Client: The target is a self-protective colicin-like immunity protein from Bacteroidales. The site is a mostly helical, acidic surface, and the binder is an antibody Fv.

Target sequence: MSAEIDPIGYDEDDAVKYIQNYLPQELKGKFSNDEINYIIDIIYEFYEDKGLLDESSSDDEVIDIDEDELTAFVLKNTKKDKLKDFTADEITFIIQGELAYCESIDIFE

Starting design: VH: EVQLVESGAEVKKPGSSVKVSCKASGYTSNWKLAHWVRQAPGQGLEWMGGIWITIGLTYYAQKFQGRVTITADESTSTAYMELSSLRSEDTAVYYCARDSNPLDRYLDVWGQGTTVTVSS VL: QSALTQPASVSGSLGQSVTISCTGTSSDDGNIYRVSWYQQHPGKAPNLMIYESNRASGVSNRFSGSKSGNTASLTISGLQAEDEADYYCSSIGSRRKVVFGGGTKLTVL

The predicted pose of the binder on its target:
Amino acid sequence: MSAEIDPIGYDEDDAVKYIQNYLPQELKGKFSNDEINYIIDIIYEFYEDKGLLDESSSDDEVIDIDEDELTAFVLKNTKKDKLKDFTADEITFIIQGELAYCESIDIFE
Amino acid sequence: EVQLVESGAEVKKPGSSVKVSCKASGYTSNWKLAHWVRQAPGQGLEWMGGIWITIGLTYYAQKFQGRVTITADESTSTAYMELSSLRSEDTAVYYCARDSNPLDRYLDVWGQGTTVTVSS
Amino acid sequence: QSALTQPASVSGSLGQSVTISCTGTSSDDGNIYRVSWYQQHPGKAPNLMIYESNRASGVSNRFSGSKSGNTASLTISGLQAEDEADYYCSSIGSRRKVVFGGGTKLTVL
């Protein structure tokens, strides 16, 4: 997926609420808001590492988000930090919720 | 308005430890991350680490890994930094700072600084 | 040795404009991301002035921040004597850590 990320319209509280509602029924209530924000923080570290937050990129560069690479990055970081044992599937759903939130507010325009 | 008040100046011997406290007063609901930054005489700012207060996750600069321990007590709105195995090069002013948004690293409120002097 | 390079000093006359640069090095922490600027007068704690392109509360509109490529800039227009201070840039480095530039002493002539 080719994306340009502009966080200017992004609301952390709305993002967390959106993601909590996005999760499948089996995961409802499993993660605190701070745990969701923690995953979002790692997602944004990945974006920064890939230059997705840098408006200096030339207009002819297409930046694709590889969701498998992002999931692996988040999984690696959560295992290093040892805050909570997140499964790859749980991380995938949280990532998908974050991407859906960003799309819902047209942040990828 | 939030204020961060740090503990008093310390004089320490090489090889000992120092623990600096940082207490928030005023409207404290926005203190999400606590940061510690030091400044040696005539030198620049040096980030040491921080803590996400509500979940206890700590971040340490590689230079201080193994010597610094950062903790927080959310119920008293107080953060702590302990630096062990002190050397003369650790003589500095130690600042605490507030970060009010977990996705940002903007240090918007600073303590007055704690002078730590390490001398033999 | 900082991942962020600033000039050691800059000077300008009263009423003129100056620009202080902050450039990421080639190291892992050298990417410019979520840049902020701090002013420090002698014997005082640092004070947040600019975060990205926004001014912190109470900061004069003479201060502005911008970014192009891997260089962030703080511009101070209409220089006043009170602007004489040390200025530090900061960004998010790898593993969601904070990085400071080496600082710039501004002298107002």
């Amino acid at each position: 997926m080719s994306a340009e990320i502009d966080p200017i319209g992004y609301d952390e509280d709305d993002a967390v609420k959106y993601i909590q509602n996005y999760l499948p029924q089996e995961l409802k209530g499993k993660f605190s808001n701070d745990e969701i924000n923690y995953i979002i923080d790692i997602i944004y570290e990945f974006y920064e590492d890939k230059g997705l937050l840098d408006e200096s990129s030339s207009d002819d560069e297409v930046i694709d988000i590889d969701e498998d690479e992002l999931t692996a990055f988040v999984l690696k970081n959560t295992k290093k930090d040892k805050l909570k044992d997140f499964t790859a599937d749980e991380i995938t759903f949280i990532i998908q919720g974050e991407l859906a939130y960003c799309e819902s507010i047209d942040i990828f325009e | 308005e939030v204020q961060l008040v740090e503990s008093g100046a310390e004089v320490k011997k090489p090889g000992s430890s120092v623990k600096v406290s940082c207490k928030a007063s005023g409207y404290t609901s926005n203190w999400k991350l606590a940061h510690w930054v030091r400044q040696a005489p005539g030198q620049g700012l040096e980030w040491m680490g921080g803590i996400w207060i509500t979940i206890g996750l700590t971040y340490y600069a590689q230079k201080f890994q193994g010597r610094v321990t950062i903790t927080a007590d959310e119920s008293t709105s107080t953060a702590y930094m302990e630096l062990s195995s002190l050397r003369s090069e650790d003589t500095a002013v130690y600042y605490c700072a507030r970060d009010s948004n977990p996705l940002d690293r903007y240090l918007d409120v600073w303590g007055q600084g704690t002078t730590v002097t390490v001398s033999s | 040795q900082s991942a962020l390079t600033q000039p050691a000093s800059v000077s300008g006359s009263l009423g003129q404009s100056v620009t202080i640069s902050c450039t990421g090095t080639s190291s892992d922490d050298g990417n410019i991301y979520r840049v902020s600027w701090y002013q420090q007068h002698p014997g005082k704690a640092p004070n947040l002035m600019i975060y990205e392109s926004n001014r912190a509360s109470g900061v004069s509109n003479r201060f502005s921040g911008s970014k192009s490529g891997n260089t962030a800039s703080l511009t101070i227009s209409g220089l006043q004597a009170e602007d004489e201070a040390d200025y530090y840039c900061s960004s998010i480095g790898s593993r969601r850590k904070v990085v400071f530039g080496g600082g710039t002493k501004l002298t107002v002539l």

Consultant: Binder residues are marked heavy or light, unmarked residues belong to the target, and numbering is sequential along each chain. All structures and binding outcomes are predictions, unsupported by experiment.

Client: Light N31, in CDR-L1, only grazes E48. What does light N31R do?

Consultant: Predicted binding is about the same, so the starting design remains the current lead. The arginine lies against E48 and forms a salt bridge with D49. The cost of taking those charges out of water may cancel the gain.

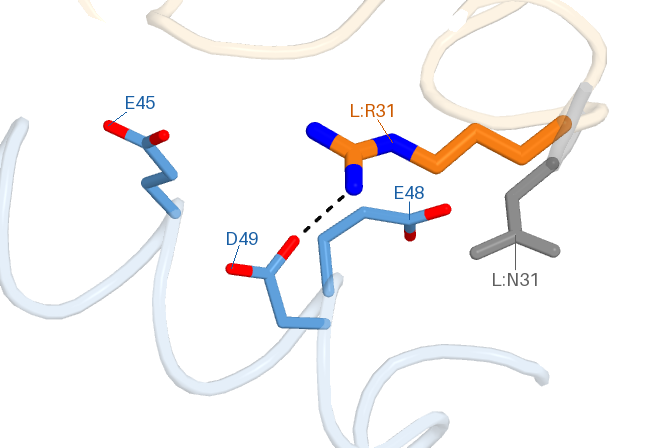
Light N31R, with the old side chain gray, the new one orange, and target E45, E48 and D49 blue. In every panel, a dashed line is a polar contact in that particular model; some don't hold up in repeat predictions, and the text doesn't count them.

Client: Heavy I55 in CDR-H2 rests on Y38 and L83, and heavy R105 in CDR-H3 pairs with D41. What about heavy I55L/R105K?

Consultant: This design is a better predicted binder and becomes the current lead. Leucine keeps both contacts and adds D34, while lysine preserves the salt bridge. The pose shifts, with light R95 gaining a salt bridge to D81 and light R96 leaving E45. That reseating may explain the gain, though neither edit can be credited alone.

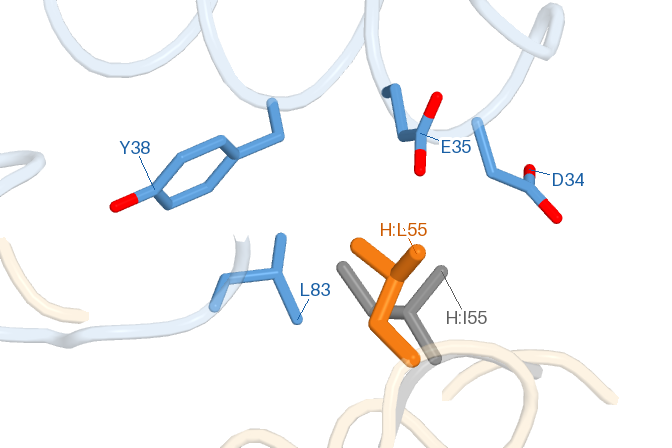
Heavy I55L beside target D34, E35, Y38 and L83.

Client: In CDR-L3, light R95 pairs with D81 but sits near the like-charged K80, and light R96 pairs with D41. How does light R95E/R96A fare?

Consultant: It is expected to reduce affinity sharply, and the current lead stays. The binder cannot be placed reliably on the target. Removing two salt bridges while adding a negative charge probably suits this acidic surface poorly.

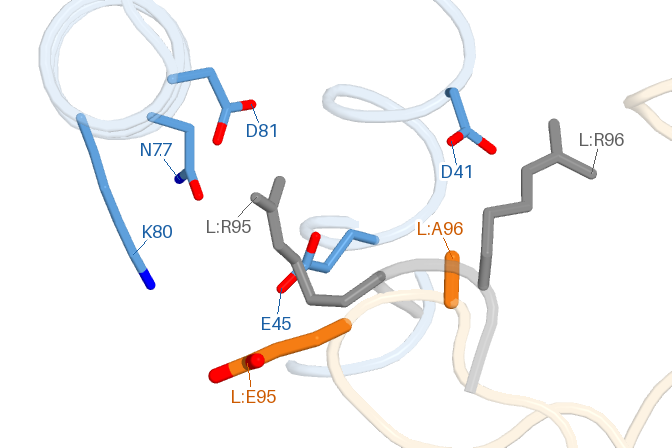
Light R95E/R96A laid onto the earlier pose, with target D41, E45, N77, K80 and D81.

Client: And light Y33F/R95T? Light Y33 in CDR-L1 leans on E48 and hydrogen-bonds to it, while light R95 has its D81 bridge.

Consultant: The pair underperforms in silico and is dropped. Phenylalanine contacts E48 and L53 without the hydrogen bond, threonine just brushes E45, and heavy L55 loses Y38. Either lost polar interaction could be responsible.

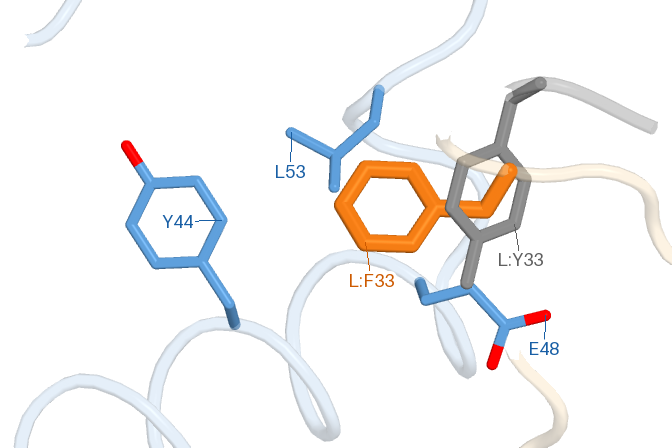
Light Y33F near target Y44, E48 and L53.

Client: Heavy T54 in CDR-H2 hydrogen-bonds to D34. What happens with heavy T54A?

Consultant: It is predicted to boost binding and joins the current lead. Alanine sits against D34, which now accepts a hydrogen bond from heavy W52. Heavy K32 switches its salt bridge from D34 to D13. The threonine's bond seems replaceable, and trimming the side chain may let its neighbors settle more favorably.

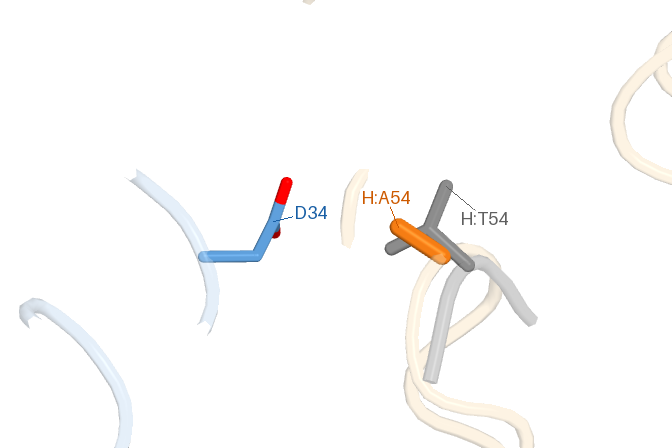
Heavy T54A next to target D34.

Client: Heavy L55 touches D34, Y38 and L83. What does heavy L55H give?

Consultant: A much poorer predicted binder, so leucine stays. The binder adopts a different pose, where histidine hydrogen-bonds to E45 and D81 and contacts N77. A polar ring probably fits the hydrophobic Y38 and L83 patch badly, and the new bonds do not appear to compensate.

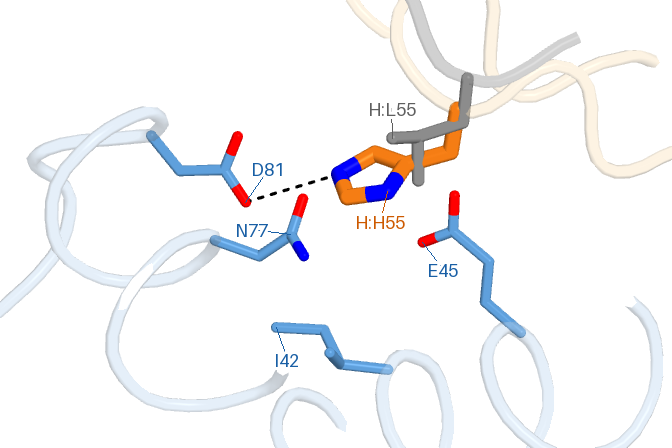
Heavy L55H, with the old binder laid onto the new pose, beside target I42, E45, N77 and D81.

Client: Heavy A54 rests on D34, and light Y33 now only skims E48 and L53. What about heavy A54S with light Y33R?

Consultant: The predicted effect is negative, and neither edit is kept. Serine hydrogen-bonds to D34 and arginine forms a salt bridge with E48. However, heavy W52 loses its bond to D34, and heavy P102 loses N37 and D41. A hydroxyl at heavy position 54 may compete with the tryptophan, although the arginine could also contribute.

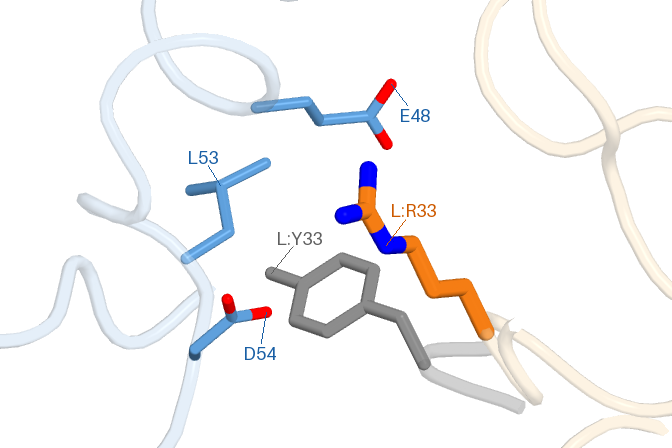
Light Y33R with target E48, L53 and D54.

Client: Heavy N101 in CDR-H3 lies against E12, as heavy A54 does against D34. How does heavy A54R/N101F compare?

Consultant: Expected affinity is essentially unchanged, so the current lead holds. Arginine pairs with D34, and phenylalanine reaches N37 and D41. These gains may be offset by lost contacts between heavy K32 and D13, heavy W52 and D34, and heavy L55 and Y38.

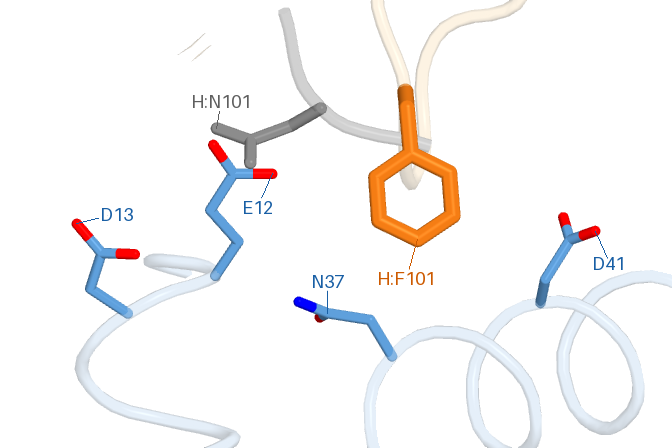
Heavy N101F among target E12, D13, N37 and D41.

Client: Heavy P102 in CDR-H3 contacts N37 and D41, while light Y33 skims E48 and L53. What comes of heavy P102G with light Y33R?

Consultant: It performs about equally in silico and is not adopted. Glycine only grazes E12, and arginine brushes E48 and D54 without a salt bridge. Heavy L103 loses its hold on E12, but heavy D104 also moves away from that like charge, so the effects may balance.

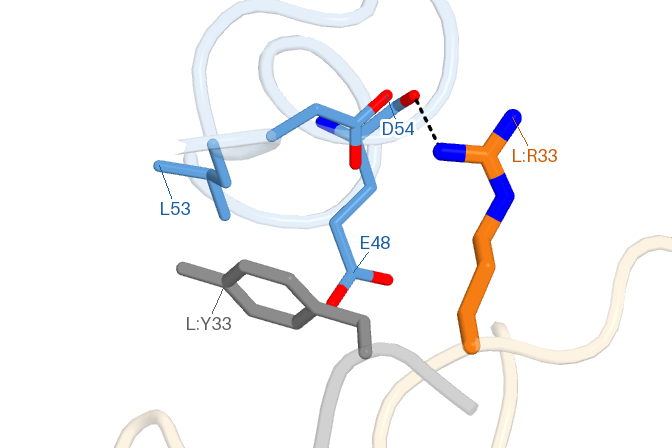
Light Y33R alongside target E48, L53 and D54.

Client: Heavy L57 in CDR-H2 sits against Y38 and D81. What about heavy L57H?

Consultant: It is predicted to diminish binding, so leucine remains. Histidine retains D81 but loses Y38, suggesting that hydrophobic contact with the tyrosine ring is what this position contributes.

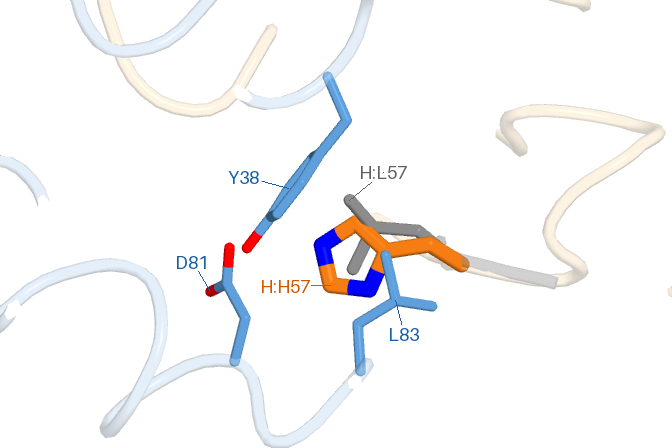
Heavy L57H near target Y38, D81 and L83.

Client: Heavy L55 covers D34, Y38 and L83, and light R96 pairs with D41. What if heavy L55F comes with light R96Y?

Consultant: That design underperforms badly in silico and is set aside. Phenylalanine keeps the leucine's partners and adds E35, but heavy L57 loses Y38 and heavy W52 loses its D34 bond. Tyrosine contacts and hydrogen-bonds to D41 without a charge. Crowding in CDR-H2, the missing salt bridge, or both could explain the drop.

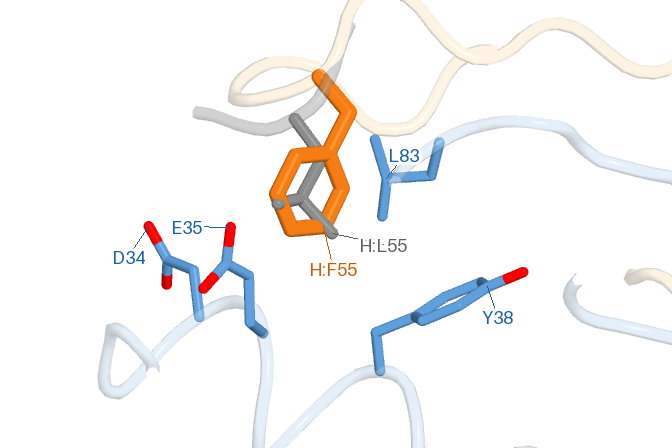
Heavy L55F against target D34, E35, Y38 and L83.

Client: Light R95 has its D81 salt bridge and a backbone hydrogen bond to E45. What does light R95F do alone?

Consultant: The predicted effect is strongly negative, so arginine stays. Phenylalanine rests on N77 and makes neither interaction, although light S94 gains a hydrogen bond to E45. This single edit suggests that the positive charge matters here, despite the nearby K80.

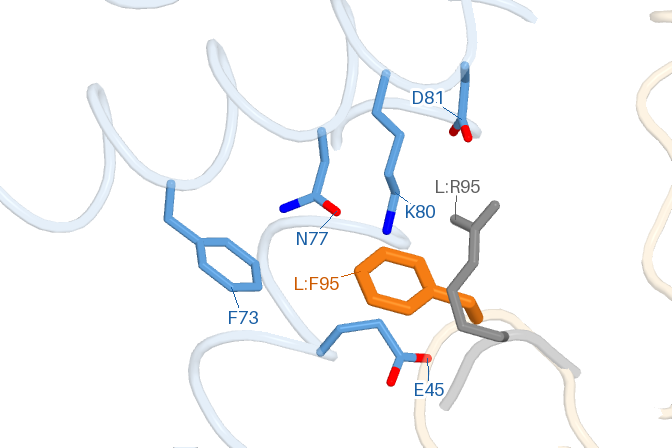
Light R95F with target E45, F73, N77, K80 and D81.

Client: Light S94 in CDR-L3 touches E45, and heavy L55 contacts D34, Y38 and L83. How about heavy L55W with light S94N?

Consultant: The pair is expected to reduce affinity greatly and is discarded. No dependable pose emerges, so contacts cannot explain the result. Tryptophan may be too bulky, in keeping with the heavy L55F design, but neither large ring appears as a lone edit.

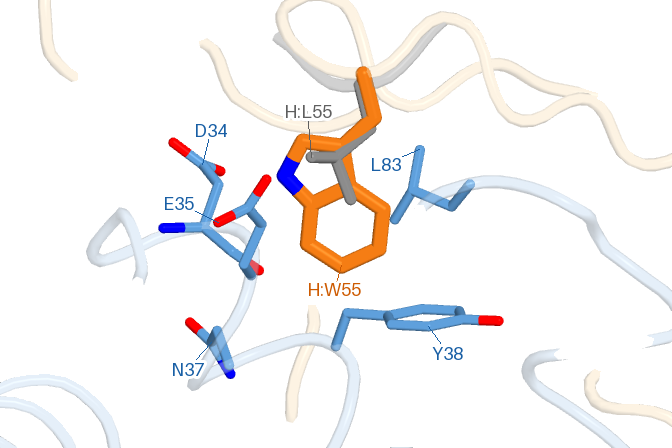
Heavy L55W laid onto the earlier pose, with target D34, E35, N37, Y38 and L83.

Client: Heavy N101 lies against E12, and light Y33 hardly reaches E48 and L53. What about heavy N101T with light Y33F?

Consultant: This design is expected to enhance affinity and becomes the current lead. Threonine hydrogen-bonds to E12, while heavy P102 gains contact with E12 in place of D41 and heavy L103 gains I40. Phenylalanine has no lasting contact with the target. A better-anchored CDR-H3 is a plausible reason, but the edits are not separated.

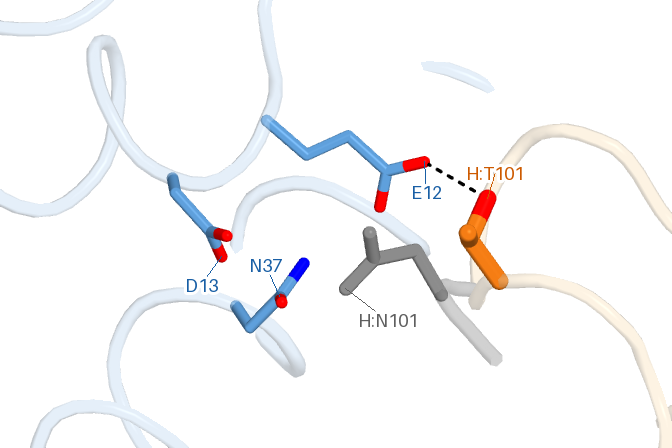
Heavy N101T beside target E12, D13 and N37.

Client: With heavy T101 hydrogen-bonded to E12, what does heavy T101G do?

Consultant: It gives a poorer predicted binder, so threonine is retained. Glycine scarcely meets E12, and hydrogen bonds disappear between heavy K32 and N37, heavy W52 and D34, and the heavy L103 backbone and E12. Threonine probably both engages the target and steadies the loop.

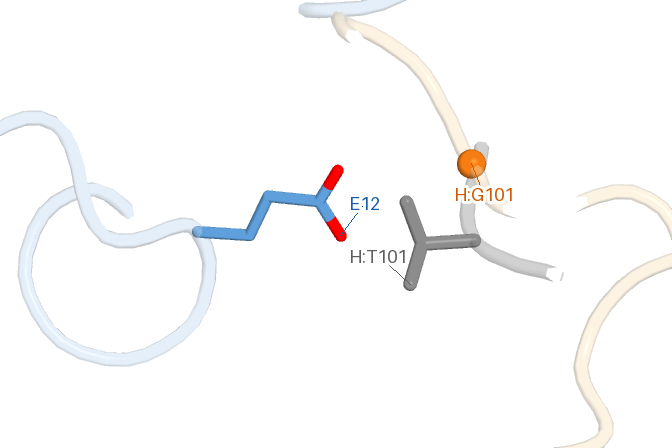
Heavy T101G next to target E12.

Client: Light R34 in CDR-L1 forms a salt bridge with E48, and heavy T101 has its E12 bond. How does heavy T101G fare with light R34Y?

Consultant: It is predicted to diminish binding severely, and the current lead stands. Tyrosine touches E48 without charge pairing, glycine again grazes E12, and heavy L103 loses contact with E12 and I40. The drop exceeds that of heavy T101G alone, which suggests the E48 salt bridge is valuable.

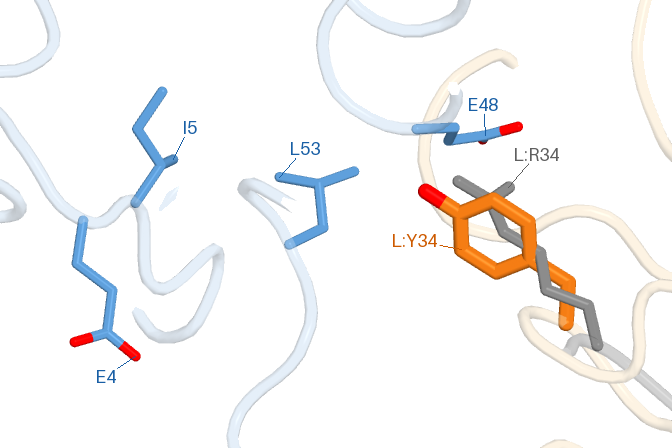
Light R34Y with target E4, I5, E48 and L53.

Client: Which design is best overall?

Consultant: The one carrying heavy T54A/I55L/N101T/R105K and light Y33F. It is a far better predicted binder than the starting design, with a confidently modelled interface.

Its sequence: VH: EVQLVESGAEVKKPGSSVKVSCKASGYTSNWKLAHWVRQAPGQGLEWMGGIWIALGLTYYAQKFQGRVTITADESTSTAYMELSSLRSEDTAVYYCARDSTPLDKYLDVWGQGTTVTVSS VL: QSALTQPASVSGSLGQSVTISCTGTSSDDGNIFRVSWYQQHPGKAPNLMIYESNRASGVSNRFSGSKSGNTASLTISGLQAEDEADYYCSSIGSRRKVVFGGGTKLTVL

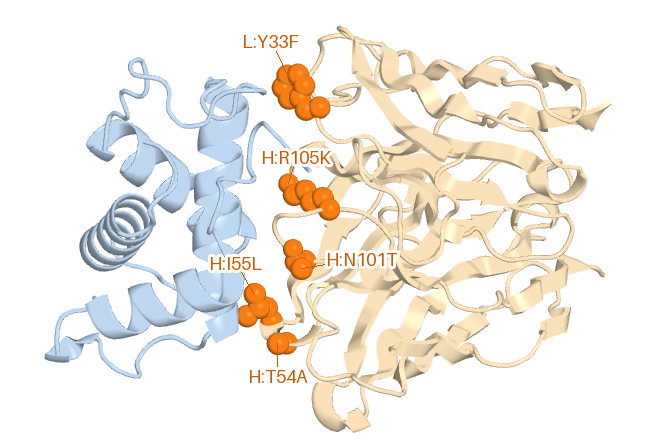
The whole final complex, with the target pale blue, the binder pale orange, and side chains that differ from the start as orange spheres.

Client: What does this target want from a binder?

Consultant: The predictions favor well-placed positive charges: light R34 at E48, light R95 at D81, light R96 at D41 and heavy K32 at D13. Extra arginines at light positions 31 and 33 or heavy position 54 bring no predicted gain in these designs.

Around Y38 and L83, they favor leucines at heavy positions 55 and 57 beside heavy W52, with alanine at heavy position 54 apparently leaving D34 free for that tryptophan. In CDR-H3, they favor a small hydrogen-bond donor, heavy T101, facing E12, while hydrophobic heavy L103 nestles among Y10, I40 and Y44.

They argue against histidine at heavy position 55 or 57, glycine at heavy position 101, and replacing light R95. On the less direct evidence of paired edits, they also disfavor large rings at heavy position 55 and removing the charge of light R34 or light R96.